Fitting a helical minibinder to a CHAD domain-containing protein

A helical surface that mixes hydrophobic side chains with charged ones poses an awkward problem: a partner has to cover the greasy parts without stranding a charge away from water. The site studied here, on a CHAD domain-containing protein from Sandarakinorhabdus limnophila, was of this kind, with leucines, isoleucines, valines and alanines lying among aspartates and arginines.

The target sequence: MLLDLSEWVVLHPPLPTDNARDYAARQLDRCRRKVKNAGQALVDGNDAARHRLRKRVKRLRHAVELFGSLFPASGRRARFMAALLPLQDALGALNDLVVAQSLLARIGSSRVRGAAALIGQTQRPALLATAVKAHEQVMTAPQFWR

The starting binder, 67 residues long: MNEKLLEAFKKIFEELIEELEERLKEAAKNGEENSERYKILKEALKIILKIYKRFKRFAREERRKRR

Computed backbone of the complex, before any changes:
């Protein structure tokens, strides 16, 4: 769930000493830290943990979209966003496998359930590996707000 | 992953898609287009098509490695 700016400010009030860039930089730092800290979900997490990581990545991308123009390094901003896209894509693909399995289970044929399980077994390890590499790329990408 | 395994998964996807399409046709034929079951079938087909598209890219990359 993405927040508009007013809801964002309510949840994370500015310090009395903040100018716009100071506030934005702290929001970007906080969101990046949450993506960093949630990365363990790719190694040993369950679906709920990976869903939380996906939400953290969406919030970081939204923060870049919301605050990014305050920072003049447009090339670094573009590179940071470019690093985020593969991570978001891989996490979305992992989520698609979860949603597909849930929906196909409700359709209620053993053939359909078997196909869903086999598809998941084939694609999930590669998607997890892609997400791990993409997470590392985000963590090493230039922080345009510094 | 070898060629025979990639072809087996392709067949699994195609059979699954065909079954979902057949169930959608039957539900529409019975006037059930507003039912919860029809909505579930439509969403399942939509998601499976997304997954199949990604599988096809994966299969193309695996074949390129064997050139």
């Amino acid at each position: 769930m993405l927040l508009d700016l007013s809801e964002w400010v309510v949840l994370h009030p500015p310090l009395p000493t903040d100018n716009a860039r100071d506030y934005a930089a702290r929001q970007l730092d906080r969101c990046r830290r949450k993506v960093k800290n949630a990365g363990q979900a790719l190694v040993d997490g369950n679906d709920a943990a990976r869903h939380r990581l996906r939400k953290r990545v969406k919030r970081l991308r939204h923060a870049v979209e919301l605050f990014g123009s305050l920072f003049p390094a447009s090339g670094r901003r573009a590179r940071f966003m470019a690093a985020l896209l593969p991570l978001q894509d891989a996490l979305g693909a992992l989520n698609d496998l979860v949603v597909a399995q849930s929906l196909l289970a409700r359709i209620g044929s053993s053939r359909v359930r078997g196909a869903a399980a086999l598809i998941g077994q084939t694609q999930r390890p590669a998607l997890l590996a892609t997400a791990v590499k993409a997470h590392e790329q985000v963590m090493t990408a230039p922080q345009f707000w510094r | 992953m070898n060629e025979k395994l990639l072809e087996a998964f392709k067949k699994i996807f195609e059979e699954l898609i065909e079954e979902l399409e057949e169930r959608l046709k039957e539900a529409a034929k019975n006037g059930e287009e507003n039912s919860e079951r029809y909505k579930i079938l439509k969403e399942a087909l939509k998601i499976i098509l997304k997954i199949y598209k990604r599988f096809k890219r994966f299969a193309r990359e695996e074949r390129r490695k064997r050139r």

Every structure and outcome below was computed, and none has been tested in the laboratory. Each mutant was built on the best design so far, called the incumbent, and compared with it. All mutations were in the binder, which met the target with two helices.

The mutant p.Ile40Arg + p.Ile47Gln + p.Ile51Tyr had much weaker predicted binding than the starting design. All three isoleucines lay on the binder's second helix, with Ile40 against target Arg106, Ile47 against target Asp96 and Ala100, and Ile51 against target Asp96 and Leu97. The mutant could not be placed reliably, so its contacts were unknown. Repulsion between arginines, added polarity and added bulk were all plausible causes, but could not be separated.

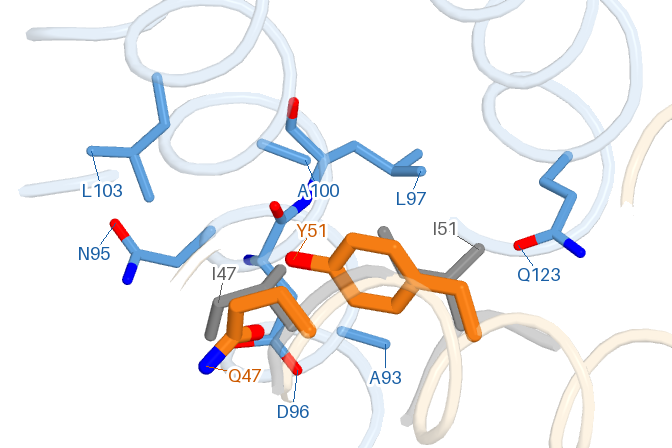
The p.Ile51Tyr and p.Ile47Gln mutations, laid onto the earlier design's pose, with old side chains gray, new ones orange and target residues, including Asp96, Leu97 and Ala100, blue. The close-ups each come from a single predicted structure, whose polar contacts are dashed; a bond that most other predictions lack is treated as absent in the text.

With p.Glu19Asp, predicted binding was essentially unchanged, and the incumbent stayed. On the first helix, Glu19 had formed a salt bridge with target Arg111 and rested against target Val112. Aspartate, with the same charge but one methylene less, lost the bridge and only grazed Val112. That ion pair apparently contributed little, as is common where water competes for both charges.

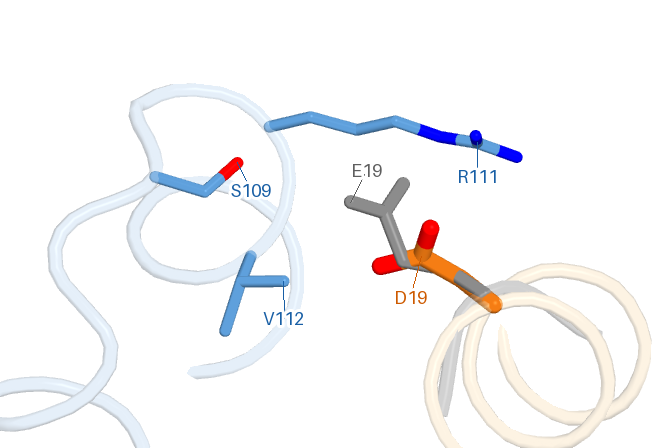
The p.Glu19Asp mutation beside target Ser109, Arg111 and Val112.

The p.Ile51Glu mutant was expected to be a much weaker binder. Ile51 had lain against target Asp96 and Leu97, whereas no dependable bound arrangement emerged with glutamate. A carboxylate here would probably be both repelled by the aspartate and poorly solvated beside the leucine.

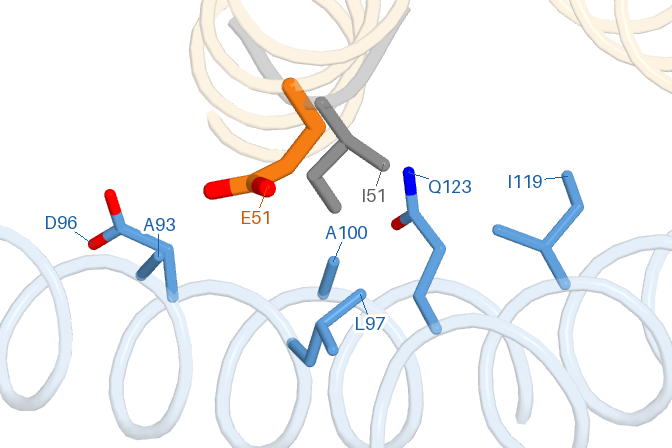
The p.Ile51Glu mutation among target Asp96, Leu97 and Ala100.

Predicted binding also fell sharply with p.Arg54Leu. From the second helix, Arg54 had paired with target Asp89 while lying along target Ala93 and Leu127. Arginine can do both because its charged tip sits on a hydrocarbon stalk. Leucine offered only hydrocarbon, and the mutant's position on the target became uncertain, suggesting that the charge, the reach or both mattered.

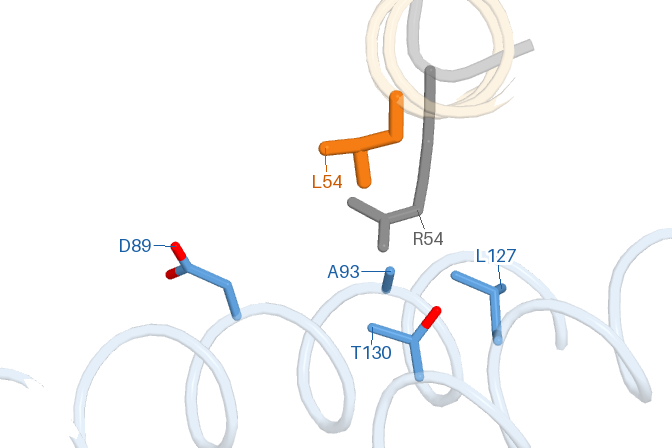
The p.Arg54Leu mutation near target Asp89, Ala93 and Leu127.

Combining p.Arg37Gln + p.Glu43Trp + p.Ile47Thr made predicted binding far weaker. In the incumbent's second helix, Arg37 had brushed target Arg106 and Ile107, Glu43 had leaned on target Leu103, and Ile47 had covered target Asp96 and Ala100. The mutant gave no trustworthy complex. A smaller, more polar threonine might have covered that patch poorly, although the bulky tryptophan or the lost arginine could equally have been responsible.

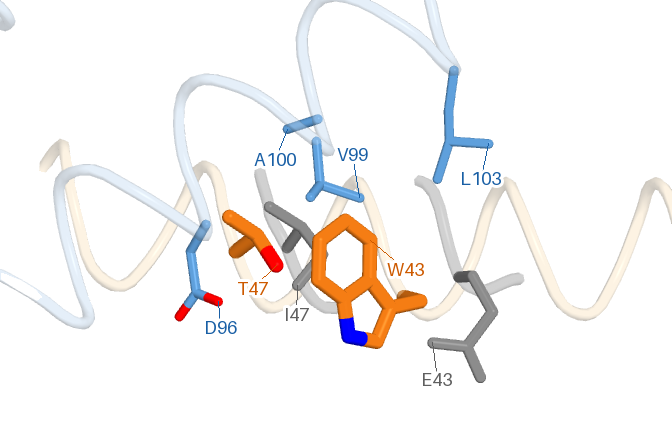
The p.Ile47Thr and p.Glu43Trp mutations facing target Asp96, Val99, Ala100 and Leu103.

For p.Lys4Ala + p.Arg23Ile + p.Lys29Arg, the prediction was again much weaker binding. Of these first-helix residues, only Arg23 had held a steady contact, with target Ile107, and the mutant had no settled placement. That made position 23 the natural suspect, but effects of the other mutations on the binder's own helix could not be excluded.

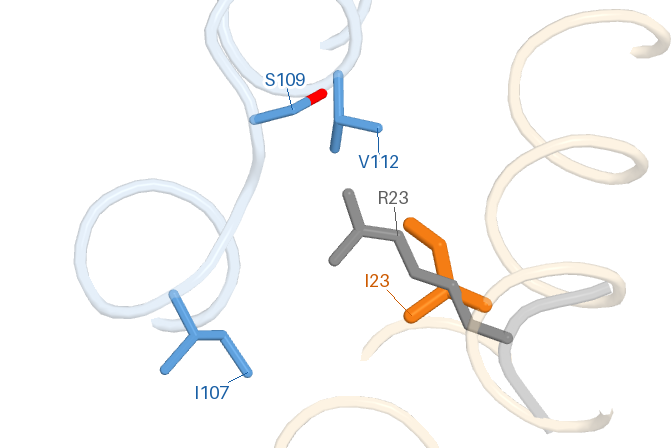
The p.Arg23Ile mutation beside target Ile107, Ser109 and Val112.

The single mutation p.Leu16Ala greatly weakened predicted binding. Leu16 had reached from the first helix to target Leu104 and Val112, and with alanine the binder could no longer be positioned with confidence. Since alanine suits helices well, the likelier explanation was that its methyl group left a hydrophobic space unfilled.

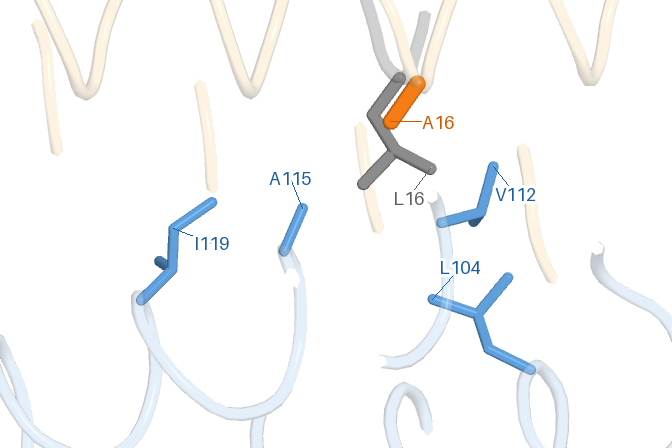
The p.Leu16Ala mutation with target Leu104, Val112, Ala115 and Ile119.

The p.Ile51Val mutant was expected to be a far weaker binder too. Valine preserves isoleucine's branching and hydrophobicity and lacks just one carbon, yet the fit against target Asp96 and Leu97 gave way to an ill-defined complex. Being nonpolar was evidently not enough at this position, and the side chain seemed to need its full length.

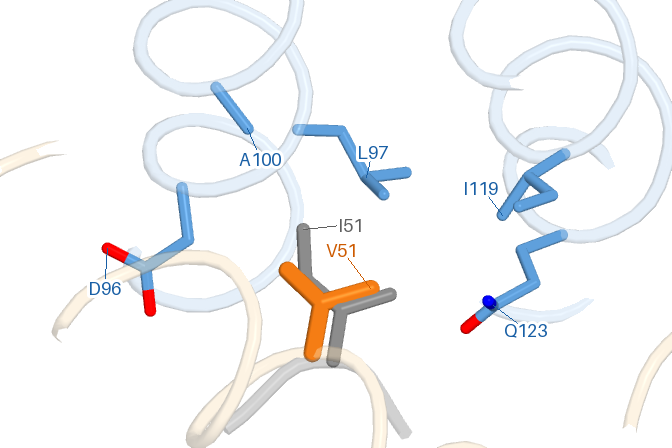
The p.Ile51Val mutation near target Asp96, Leu97 and Ile119.

With p.Lys50Met, predicted binding was much weaker. Lys50, on the second helix, had formed a salt bridge with target Asp96. Methionine is similarly long and flexible but uncharged, and no reliable binding geometry was found for it. Because binder Ile47 and Ile51 also crowded that aspartate, the lysine may have compensated a charge partly shielded from water.

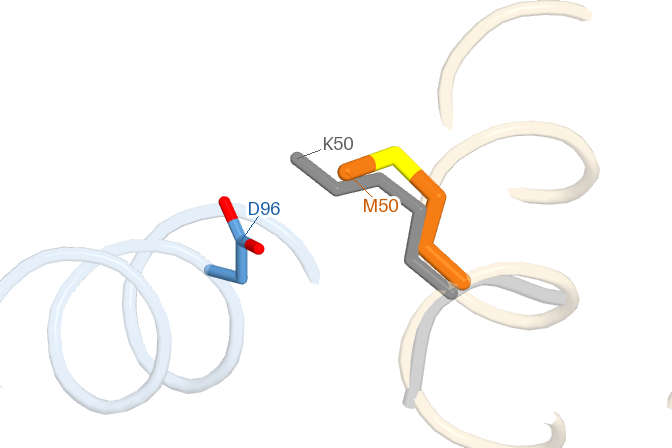
The p.Lys50Met mutation opposite target Asp96.

The p.Leu5Glu mutant was expected to be a stronger binder, and it became the incumbent, so subsequent mutants carried Glu5. Neither leucine nor glutamate at this first-helix position touched the target consistently, and the contacts therefore did not explain the gain. One possibility was a better-behaved helix, since glutamate near an amino terminus complements the helix dipole and tolerates water better than leucine.

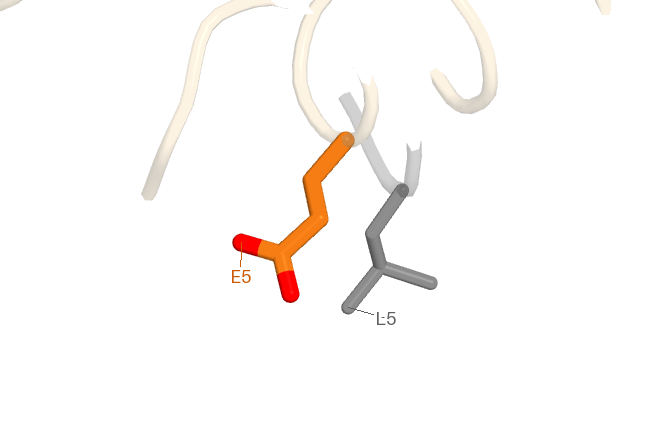
The p.Leu5Glu mutation, with no target residue close enough to be drawn.

Against this new incumbent, p.Leu16Val + p.Arg23Ile + p.Ile51Met had far weaker predicted binding. Where Leu16 had pressed against target Leu104 and Val112, valine only skimmed Val112 and Ala115. Ile23 lost the arginine's contact with target Ile107, while Met51 still met target Asp96 and Leu97. Elsewhere, binder Glu19 gained a hydrogen bond to target Ser109 and binder Ala44 reached target Leu104, but binder Phe9 left target Leu118. Poorer filling at position 16 would agree with the alanine result, though no single mutation could be blamed.

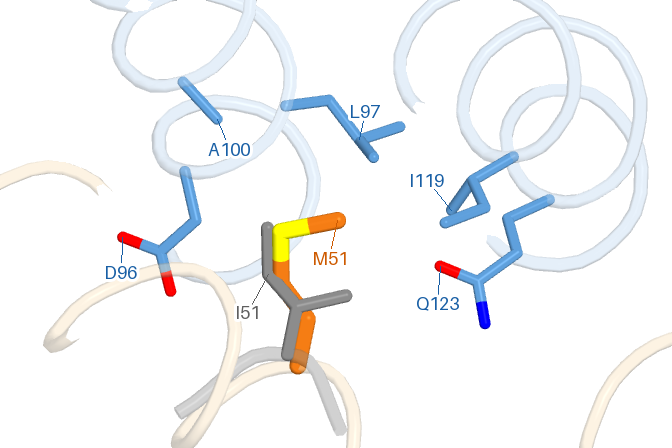
The p.Ile51Met mutation among target Asp96, Leu97 and Ala100.

Predicted binding was much weaker with p.Phe55Leu. Phe55, on the second helix, had made only glancing contact with target Gln123, and leucine did the same. The visible loss was on the other helix, where binder Ile12 no longer rested on target Ile119. The aromatic ring may have helped hold the two helices in register, which would let it matter despite so little direct contact.

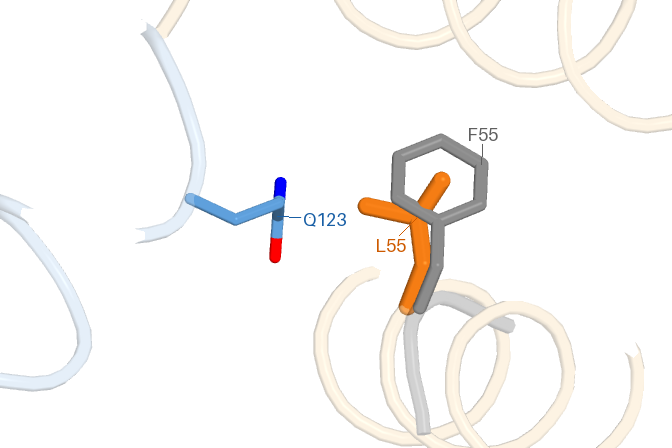
The p.Phe55Leu mutation beside target Gln123.

The p.Phe9Tyr mutant was expected to be a weaker binder. Both rings lay against target Leu118 and Thr122 from the first helix, so the contacts offered no clear explanation. Tyrosine's added hydroxyl may have been costly to remove from water in these largely nonpolar surroundings.

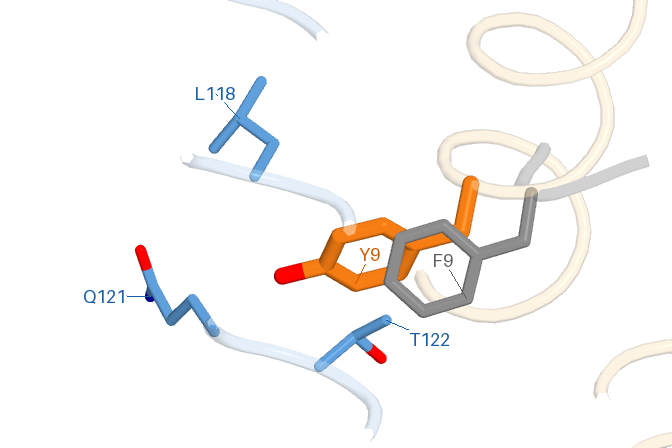
The p.Phe9Tyr mutation with target Leu118, Gln121 and Thr122.

Introducing p.Arg54Asn weakened predicted binding. In the incumbent, Arg54 bridged to target Asp89 and lay against target Ala93, whereas the short, neutral asparagine lost the bridge and scarcely reached the alanine. Together with the leucine result, this pointed to a need for a long, positive side chain. The two replacements were made on different incumbents, so their penalties were not directly comparable.

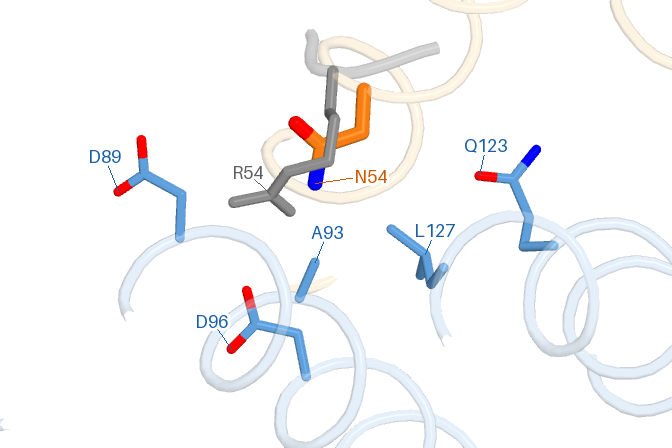
The p.Arg54Asn mutation near target Asp89, Ala93 and Leu127.

The mutant p.Leu20Met + p.Ile40Glu + p.Ile47Asn showed a large drop in predicted binding. In the incumbent, Leu20 had touched target Leu104, Ile40 had met target Leu103 and Arg106, and Ile47 had spanned target Asp96, Val99 and Ala100. Glutamate could in principle pair with Arg106, but no credible complex emerged to show this. A polar residue at position 47 again accompanied a large loss, although it was never tested alone.

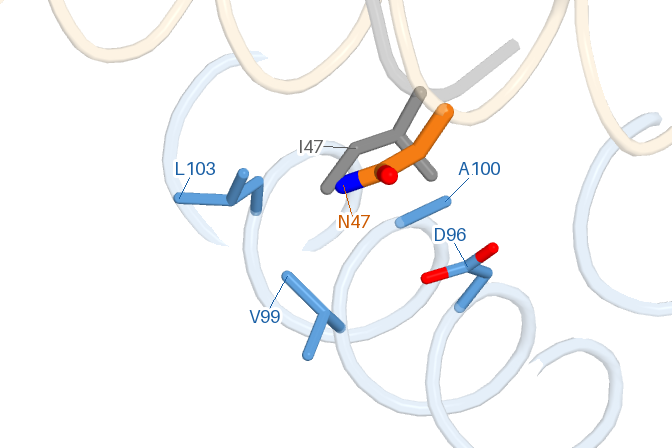
The p.Ile47Asn mutation facing target Asp96, Val99, Ala100 and Leu103.

With p.Ile51Trp, the design was expected to be a much weaker binder. Isoleucine had fitted against target Asp96 and Leu97, but the tryptophan mutant could not be located reliably on the target, probably because its ring was too large. Smaller, larger and charged replacements had each lowered predicted binding on their own, suggesting a space closely matched to isoleucine.

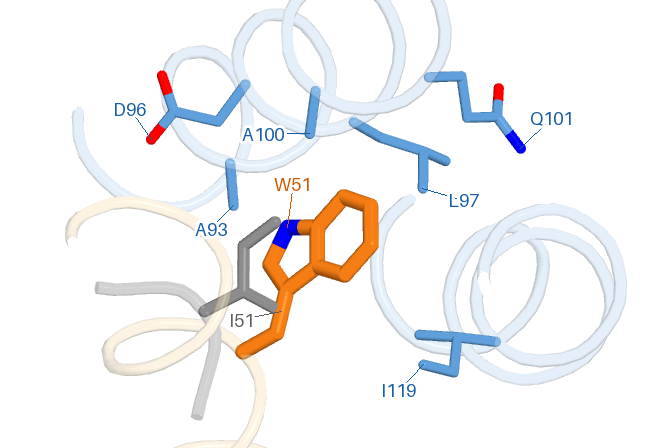
The p.Ile51Trp mutation among target Ala93, Asp96, Leu97 and Ala100.

The mutant p.Phe9Met + p.Glu19Asp + p.Ile40Thr had stronger predicted binding and replaced the incumbent. Met9 kept the phenylalanine's contact with target Thr122 but lay against Ile119 instead of Leu118. Asp19 gave up the salt bridge to target Arg111, only brushing that residue and Val112. Thr40 preserved the packing against target Leu103 and Arg106 and added a hydrogen bond to that arginine, which lost its salt bridge with binder Glu36. Since p.Glu19Asp alone had been neutral in the starting design, the flexible methionine and the threonine hydroxyl were the likelier contributors, but neither was isolated.

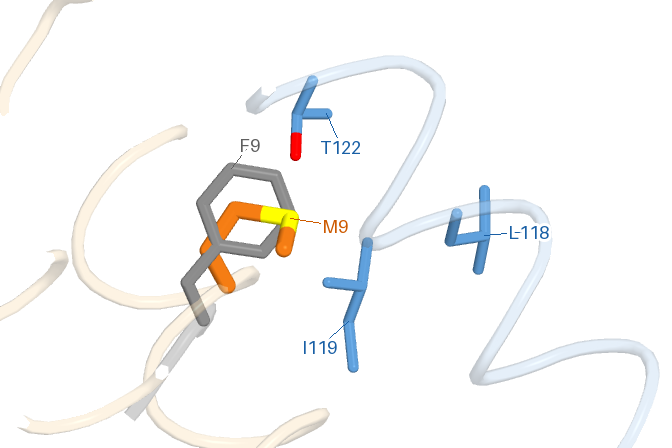
The p.Phe9Met mutation beside target Leu118, Ile119 and Thr122.

The best design overall thus carried p.Leu5Glu + p.Phe9Met + p.Glu19Asp + p.Ile40Thr. Its predicted binding was much stronger than that of the starting design, and its interface was modelled with confidence.

The final sequence: MNEKELEAMKKIFEELIEDLEERLKEAAKNGEENSERYKTLKEALKIILKIYKRFKRFAREERRKRR

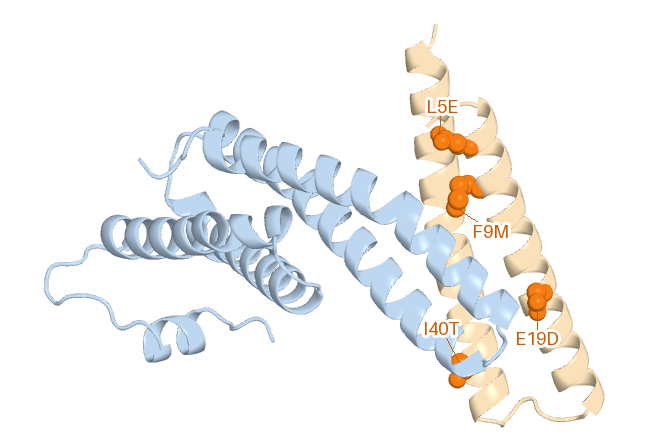
The whole final complex, with the target pale blue, the binder pale orange and the side chains that differ from the start shown as orange spheres.

The predictions favored a closely fitted hydrophobic face on both binder helices. On the first, Met9, Ile12 and Phe13 gathered around target Ile119, while Leu16 and Leu20 covered target Leu104. On the second, Leu41 met target Ile107, Ile48 met target Leu104, and Ile47 and Ile51 covered the stretch from target Asp96 to Ala100. Single mutations most clearly supported isoleucine at 51, a full-sized leucine at 16 and, probably as an indirect support, phenylalanine at 55.

Around that face, the predictions favored long, positive side chains opposite the target's aspartates, with binder Lys50 answering Asp96 and binder Arg54 answering Asp89. Pairing with the target's arginines looked more flexible: in the final design, binder Glu15 bridged to Arg111 and binder Thr40 hydrogen-bonded to Arg106. Away from the interface, glutamate was preferred to leucine at position 5. The changes to avoid were shrinking binder residue 16 or 55, resizing or charging 51, neutralizing 50 or 54, adding a ring hydroxyl at 9 and, on less direct evidence, making 47 polar.